# Reading a nanobody interface, one round at a time

A proline sits in a loop between two strands of the target, an HPF/RaiA family ribosome-associated protein from Nocardioides. Beside it, the strands display a mixture of acidic and basic side chains. The binder facing this site was a nanobody.

Target sequence: MEIQINADKHVAVDDQLRDRVREELDSVLAHVEHTVTRVEVHFRDDSPVRAVGPHIRCLLEARPSGREPVTVEAIAATATEALVGARHKLEARLQHVFDRVGATRLRATIRGR

Starting nanobody: QVQLVESGGGLVQPGGSLRLSCAASGFTLSGYMVNWYRQVPGQGLEWVTSIYVDGETNYADSVKGRFTVSRDNPKSTVSLQMNSLKPEDTGVYYCMAEYRYYADDLHWGQGTQVTVSS

Co-folded model of the target and the binder:
Amino acid sequence: MEIQINADKHVAVDDQLRDRVREELDSVLAHVEHTVTRVEVHFRDDSPVRAVGPHIRCLLEARPSGREPVTVEAIAATATEALVGARHKLEARLQHVFDRVGATRLRATIRGR
Amino acid sequence: QVQLVESGGGLVQPGGSLRLSCAASGFTLSGYMVNWYRQVPGQGLEWVTSIYVDGETNYADSVKGRFTVSRDNPKSTVSLQMNSLKPEDTGVYYCMAEYRYYADDLHWGQGTQVTVSS
């Protein structure tokens, strides 16, 4: 699975964030890897003014072969929190695929974590 | 002022070809993924094909090998070449442009009718 990370100039993407992105997406997409071969990750600072604090948006675009794109997004105070929120939404959108491909382990893992 | 407009629909016999165009005005298609959907009356929308910002393409199995999507960012257009048309390809074809950095920044066209009939 190929992961591409993009960010606007106001969001720093360091090695820790890159590692976290791979960890979060690999765990969710492990059951659909033969169908989803590429995921794009986009971080953006949506704060119109920094006086209230940053609003970090994370958008995930999954490119399933032979199926329409799946795009989800979340907004949070940090890039990591936004990533985790968007990953939960992606997981929810892919629930049917997970259930059909072997979801017993996935259900137990998600709830136990 | 911001518009996405499809054209090129029409009536064609089975085995024929049509070329649909999707043109943006009031904005540029650079930075947008462009999708084609079709709707048969009484049914939901069916995804047909997508062309991503980087030019990568993806097709529904029902059209793969027969349809080719392409983009011309300087002209703010996307084209859908439809070959070997079948009666089941009949429907209203919509383009939708979705911005890479905002899931809610998207534009729908008005649709163009494609009819494949003897």

Numbering is sequential along each chain. Nothing was measured in a lab: all structures were computed, and each effect was judged from the predicted interface.

At the start, the binder's M33, W47, S50 and Y52 surrounded that proline, the target's P69. In CDR2, D54 and E56 paired with the target's R38 and R63, while CDR3 lay across the strands. This design was the first lead.

## Round 1: Y59S + R100K

When Y59S + R100K was applied to the binder, predicted binding stayed about flat. Position 59 in CDR2 only grazed the target's G66, with either side chain. In CDR3, K100 still rested on the target's H42 but lost arginine's salt bridge to E40, at no evident net cost. The lead was unchanged.

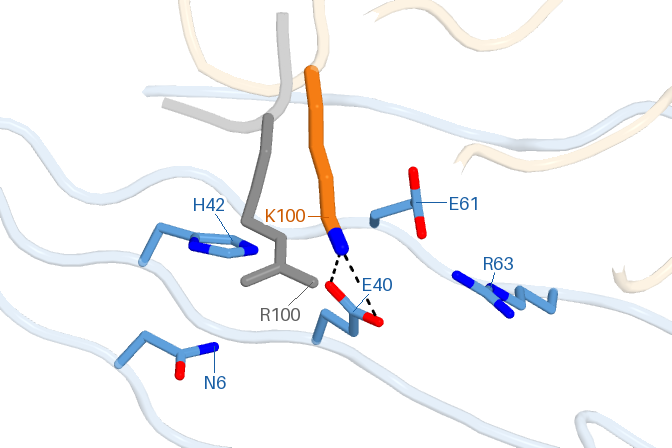
R100K near the target's E40 and H42, with the old side chain gray, the new one orange and target residues blue. Each close-up shows one of several predicted models, with close polar atoms joined by dashes; some don't hold up in repeat predictions, and the text doesn't count them.

## Round 2: S50G + Y52F

According to the prediction, S50G + Y52F made the binder far worse at holding the target. Both CDR2 residues had touched the target's P69, and Y52 also lay against E61 and R63. The variant had no reliable pose. Losing the serine side chain, the tyrosine hydroxyl or both may have unsettled the fit around the proline.

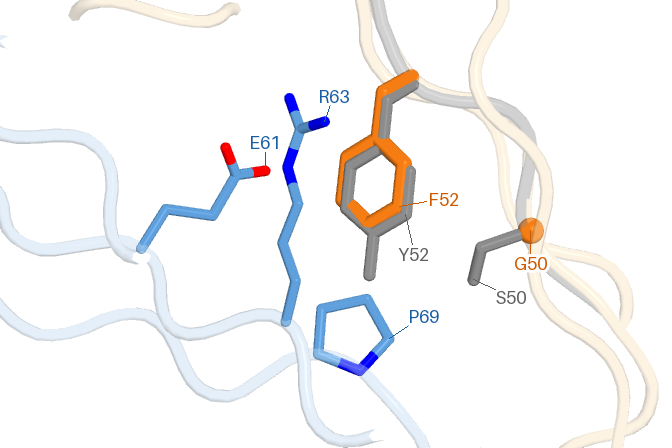
S50G + Y52F laid onto the earlier pose, beside the target's E61, R63 and P69.

## Round 3: D54K

Engineered into the current lead, D54K greatly loosened modelled binding. The CDR2 aspartate had formed salt bridges with the target's R38 and R63, though it also sat near the acidic E40. With lysine, the binder could not be placed confidently. A positive charge facing these arginines probably turned attraction into repulsion.

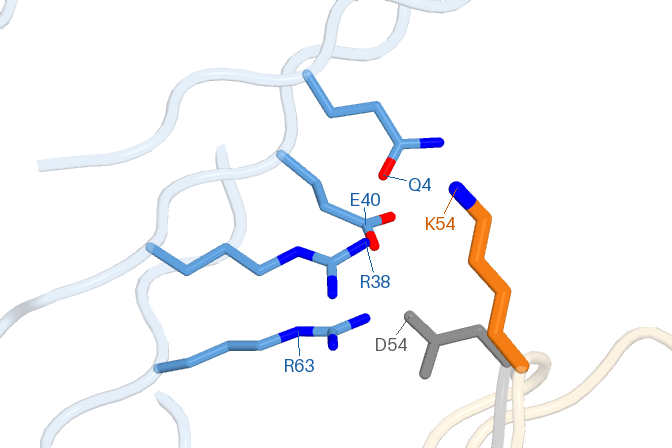
D54K laid onto the earlier pose, near the target's R38, E40 and R63.

## Round 4: M33W + E56G + E98R

With M33W + E56G + E98R applied, predicted binding fell sharply. The binder's M33 in CDR1 had rested on P69, E56 had paired with R38 and R63, and E98 in CDR3 had hydrogen-bonded to T71. No trustworthy pose remained. Crowding by tryptophan and the loss of an acid were both plausible causes, but the mutations could not be separated.

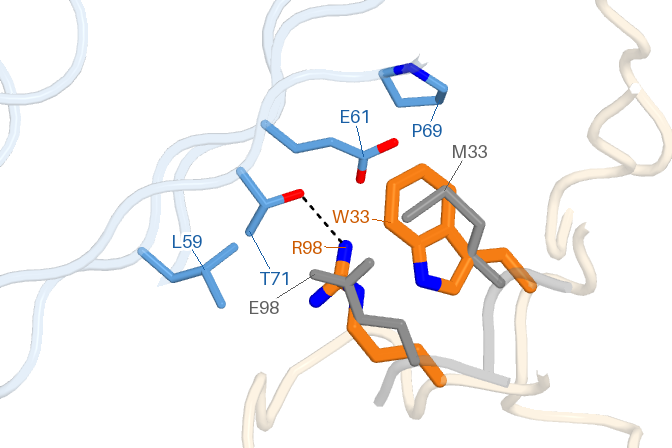
M33W and E98R, with the target's L59, E61, P69 and T71.

## Round 5: E56F + Y59S + Y102Q

The prediction was that E56F + Y59S + Y102Q left the binder with a far weaker hold. Its placement became uncertain. Phenylalanine could not reproduce E56's salt bridges, and glutamine removed a CDR3 ring that had lain against the target's R44 and R57, hydrogen-bonding to R44. The peripheral Y59S, tolerated in round 1, seemed the least likely cause.

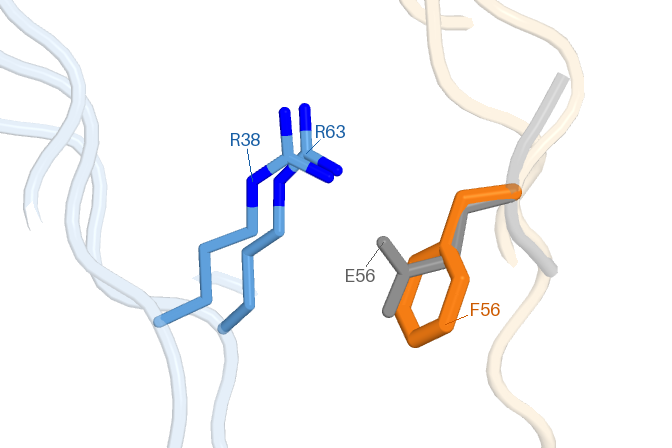
E56F laid onto the earlier pose, facing the target's R38 and R63.

## Round 6: N35D + E56R

Built into the current lead, N35D + E56R loosened computed binding severely. The binder's N35 in CDR1 had only brushed P69, whereas E56 had paired with the target's arginines. Again there was no dependable pose. Charge reversal at 56 was a likely explanation, although a new acid beside the proline could also have hurt. The starting design remained the lead.

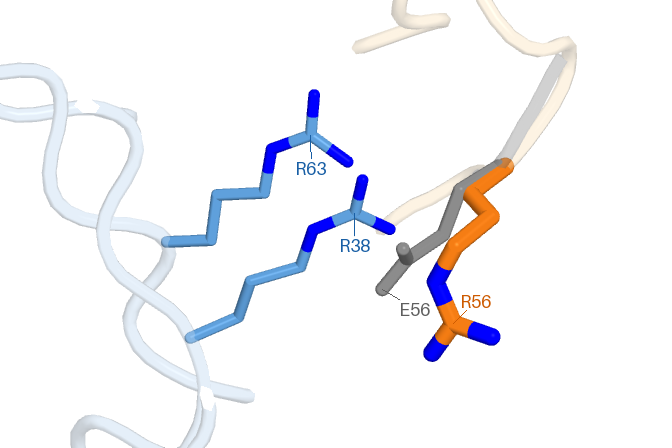
E56R laid onto the earlier pose, facing the target's R38 and R63.

## Round 7: M33R + Y52F + E98R

When M33R + Y52F + E98R was applied, predicted binding rose greatly. The binder's R33 kept methionine's contact with P69 and added a salt bridge to E61 and a hydrogen bond to T71. Arginine suits such a spot, since its long stem can pack while its charged tip reaches polar partners.

F52 kept tyrosine's neighbours, R98 leaned on T71 in place of the old hydrogen bond, and the binder's R100 now lay near the like-charged R38. R33 looked the likeliest contributor, though it was not tested alone. All three mutations were carried forward.

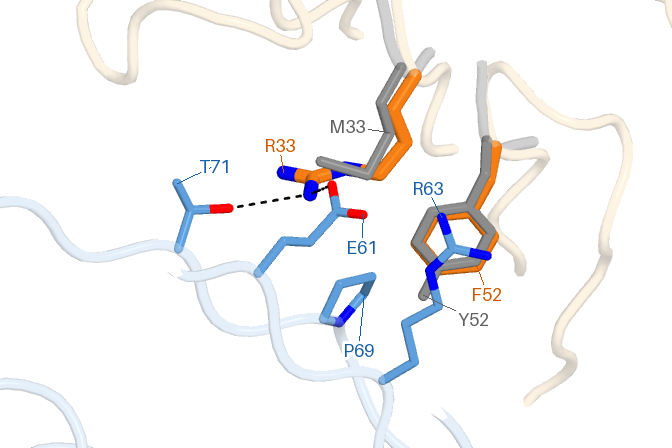
M33R and Y52F, with the target's E61, R63, P69 and T71.

## Round 8: R98N

According to the prediction, R98N made the binder's hold neither better nor worse. Asparagine lost steady contact with the target, including T71. Nearby, the binder's Y101 gained a backbone hydrogen bond to R44, while R100 and Y102 shed some contacts. Arginine at 98 thus seemed dispensable, but the lead kept it.

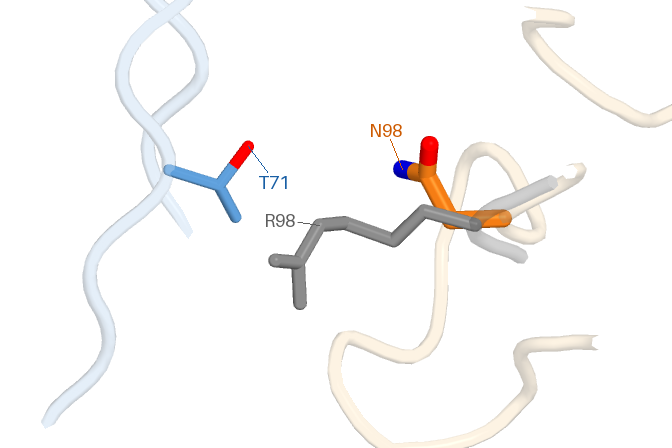
R98N beside the target's T71.

## Round 9: R100K

Engineered into the current lead, R100K loosened modelled binding by a large margin. Lysine stayed on the target's H42 and escaped the repulsion from R38, but lost the salt bridge to E40. The binder's R33 also shifted from P69 toward E61, and E56 regained a bridge to R38.

Arginine's broad tip may have engaged E40 better. Yet the same bridge was lost harmlessly in round 1, so its value apparently depended on the surrounding sequence. The lead retained R100.

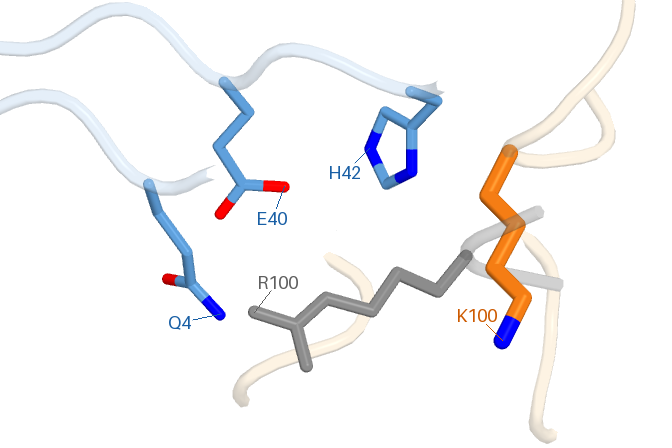
R100K near the target's Q4, E40 and H42.

## Round 10: Y101W

With Y101W applied, predicted binding held roughly level. The larger CDR3 ring kept tyrosine's contacts with the target's H42 and R44 and extended to N6 and A7, while the binder's R100 no longer sat close to R38. There was evidently room for tryptophan, but touching more surface brought no clear benefit, and it was not adopted.

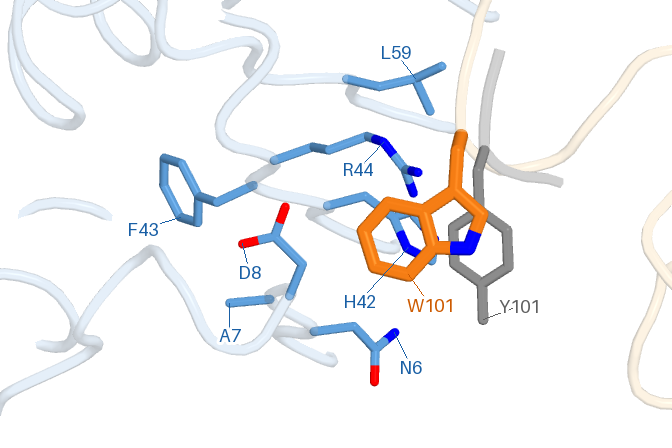
Y101W among the target's N6, A7, H42 and R44.

## Round 11: F52G + Y101T

The model indicated that F52G + Y101T made the binder worse at holding the target. Glycine gave up the ring's contacts with E61, R63 and P69. The binder adopted a different pose, with T101 away from H42 and R44, hydrogen-bonding to the target's V28 backbone and touching its L94, Q95 and F98. One or both rings probably helped fix the original orientation, and both stayed in the lead.

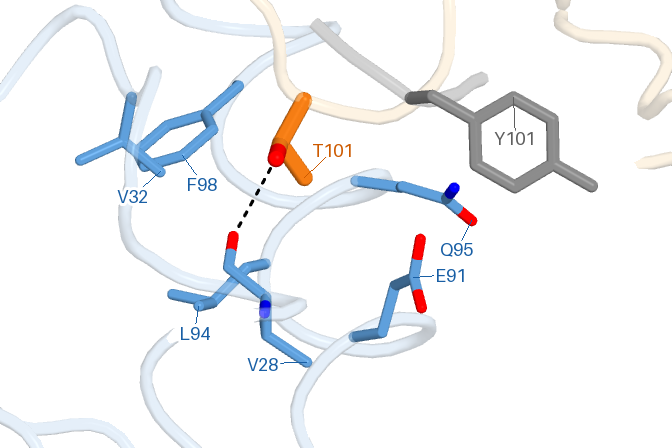
Y101T near the target's V28, L94, Q95 and F98, with the old binder laid onto the new pose.

## Round 12: R100K + A103M

Introduced into the current lead, R100K + A103M loosened predicted binding. The binder's K100 lost E40 and H42 and merely skimmed L59. In the same loop, M103 spread from alanine's partner, E73, onto T71 and V72. The binder's Y101 gained a backbone bond to R44 as Y102 lost contacts. Given round 9, lysine could account for the drop, leaving methionine's effect unknown. Neither was kept.

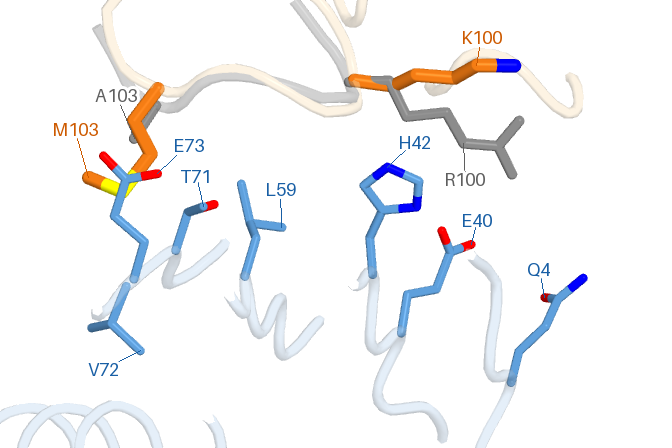
R100K + A103M, with the target's E40, H42, L59, T71, V72 and E73.

## Round 13: F52Y

When F52Y was applied, computed binding went up. Both rings lay against the target's E61, R63 and P69, so the contacts did not explain the gain. The hydroxyl may simply have suited those charged neighbours. Tyrosine returned to the lead, and the result suggested that round 7 had succeeded despite Y52F.

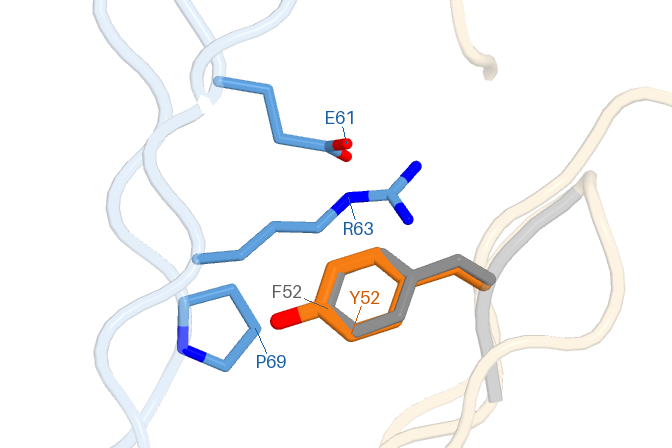
F52Y against the target's E61, R63 and P69.

## Round 14: Y102D

According to the prediction, Y102D weakened the binder's hold. Aspartate formed salt bridges with the target's R44 and R57, but gave up the ring's packing and came close to the acidic E73. Exposed salt bridges compete with water, and these probably did not repay the lost packing and added repulsion. The lead kept Y102.

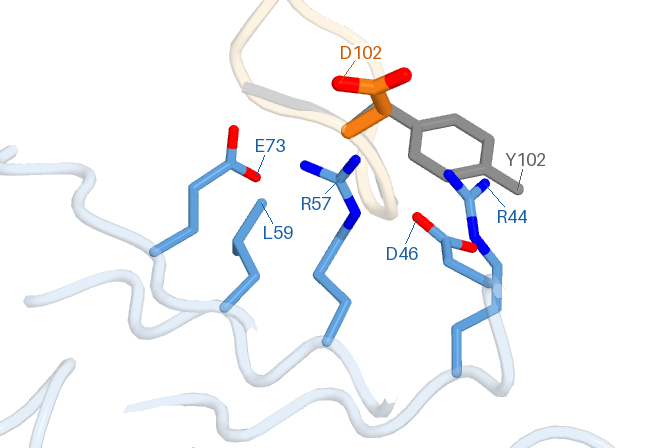
Y102D among the target's R44, R57 and E73.

## Round 15: Y52D + R100N

Engineered into the current lead, Y52D + R100N drastically loosened modelled binding. No convincing pose was found. Aspartate replaced the ring over P69 with a charge near the target's E61, and asparagine could not form R100's salt bridge to E40. Either change might have been enough, and both were discarded.

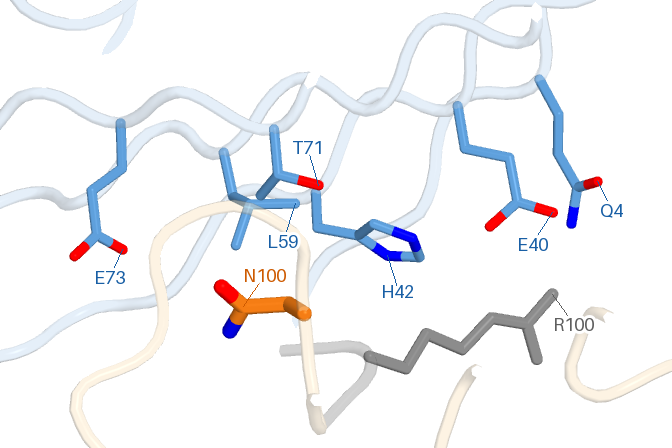
R100N laid onto the earlier pose, near the target's Q4, E40 and H42.

## Round 16: A103Y + L106F

With A103Y + L106F applied, predicted binding went up. Alanine had touched the target's E73 and bonded to it through the backbone; Y103 lost that bond but covered both T71 and E73. Position 106 in CDR3 made no lasting target contact before or after.

Elsewhere, the binder's R100 left H42 and hydrogen-bonded to Q4, Y101 gained N6 and a backbone bond to R44, and Y102 lost its R44 hydrogen bond and R57 contact. Tyrosine offered the more direct explanation, but F106 might have helped shape the loop. Both were carried forward.

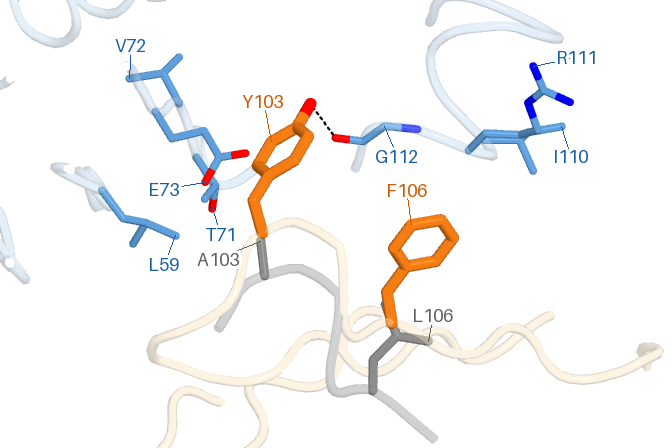
A103Y + L106F, with the target's L59, T71, V72 and E73.

## What this target wants from a binder

The best design came from round 16 and carried M33R + E98R + A103Y + L106F. Its interface was modelled with confidence, and it was predicted to bind far better than the start.

Final nanobody: QVQLVESGGGLVQPGGSLRLSCAASGFTLSGYRVNWYRQVPGQGLEWVTSIYVDGETNYADSVKGRFTVSRDNPKSTVSLQMNSLKPEDTGVYYCMARYRYYYDDFHWGQGTQVTVSS

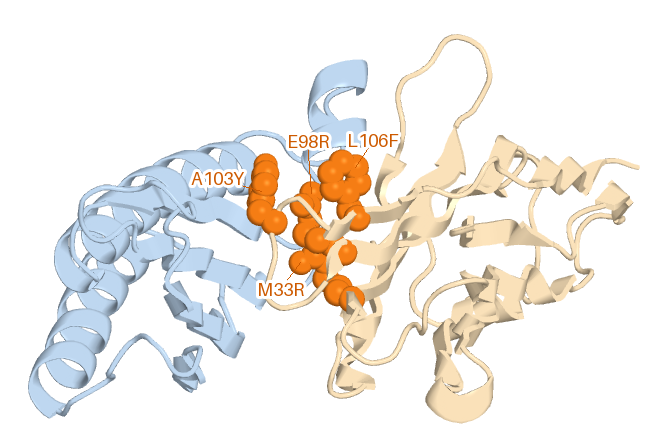
The final complex, with the target pale blue, the binder pale orange and side chains that differ from the start as orange spheres.

Around the target's P69, the predictions favored arginine at binder position 33, reaching E61 and T71, and tyrosine over phenylalanine at 52. The binder's Y37, W47 and N58 also held this loop, but were never varied. Opposite the target's R38 and R63, they favored acids at 54 and 56, although 56 was only changed alongside other positions.

In CDR3, they favored arginine at 100 for the target's E40, an aromatic ring at 101 over H42, tyrosine at 102 against R44, and Y103 together with F106. Position 98 accepted arginine or asparagine.

The changes to avoid, by these predictions, were positive charge at 54 and probably 56, lysine at 100 in the improved interface, and trading the rings at 52, 101 or 102 for small side chains, even when the trade offered new salt bridges.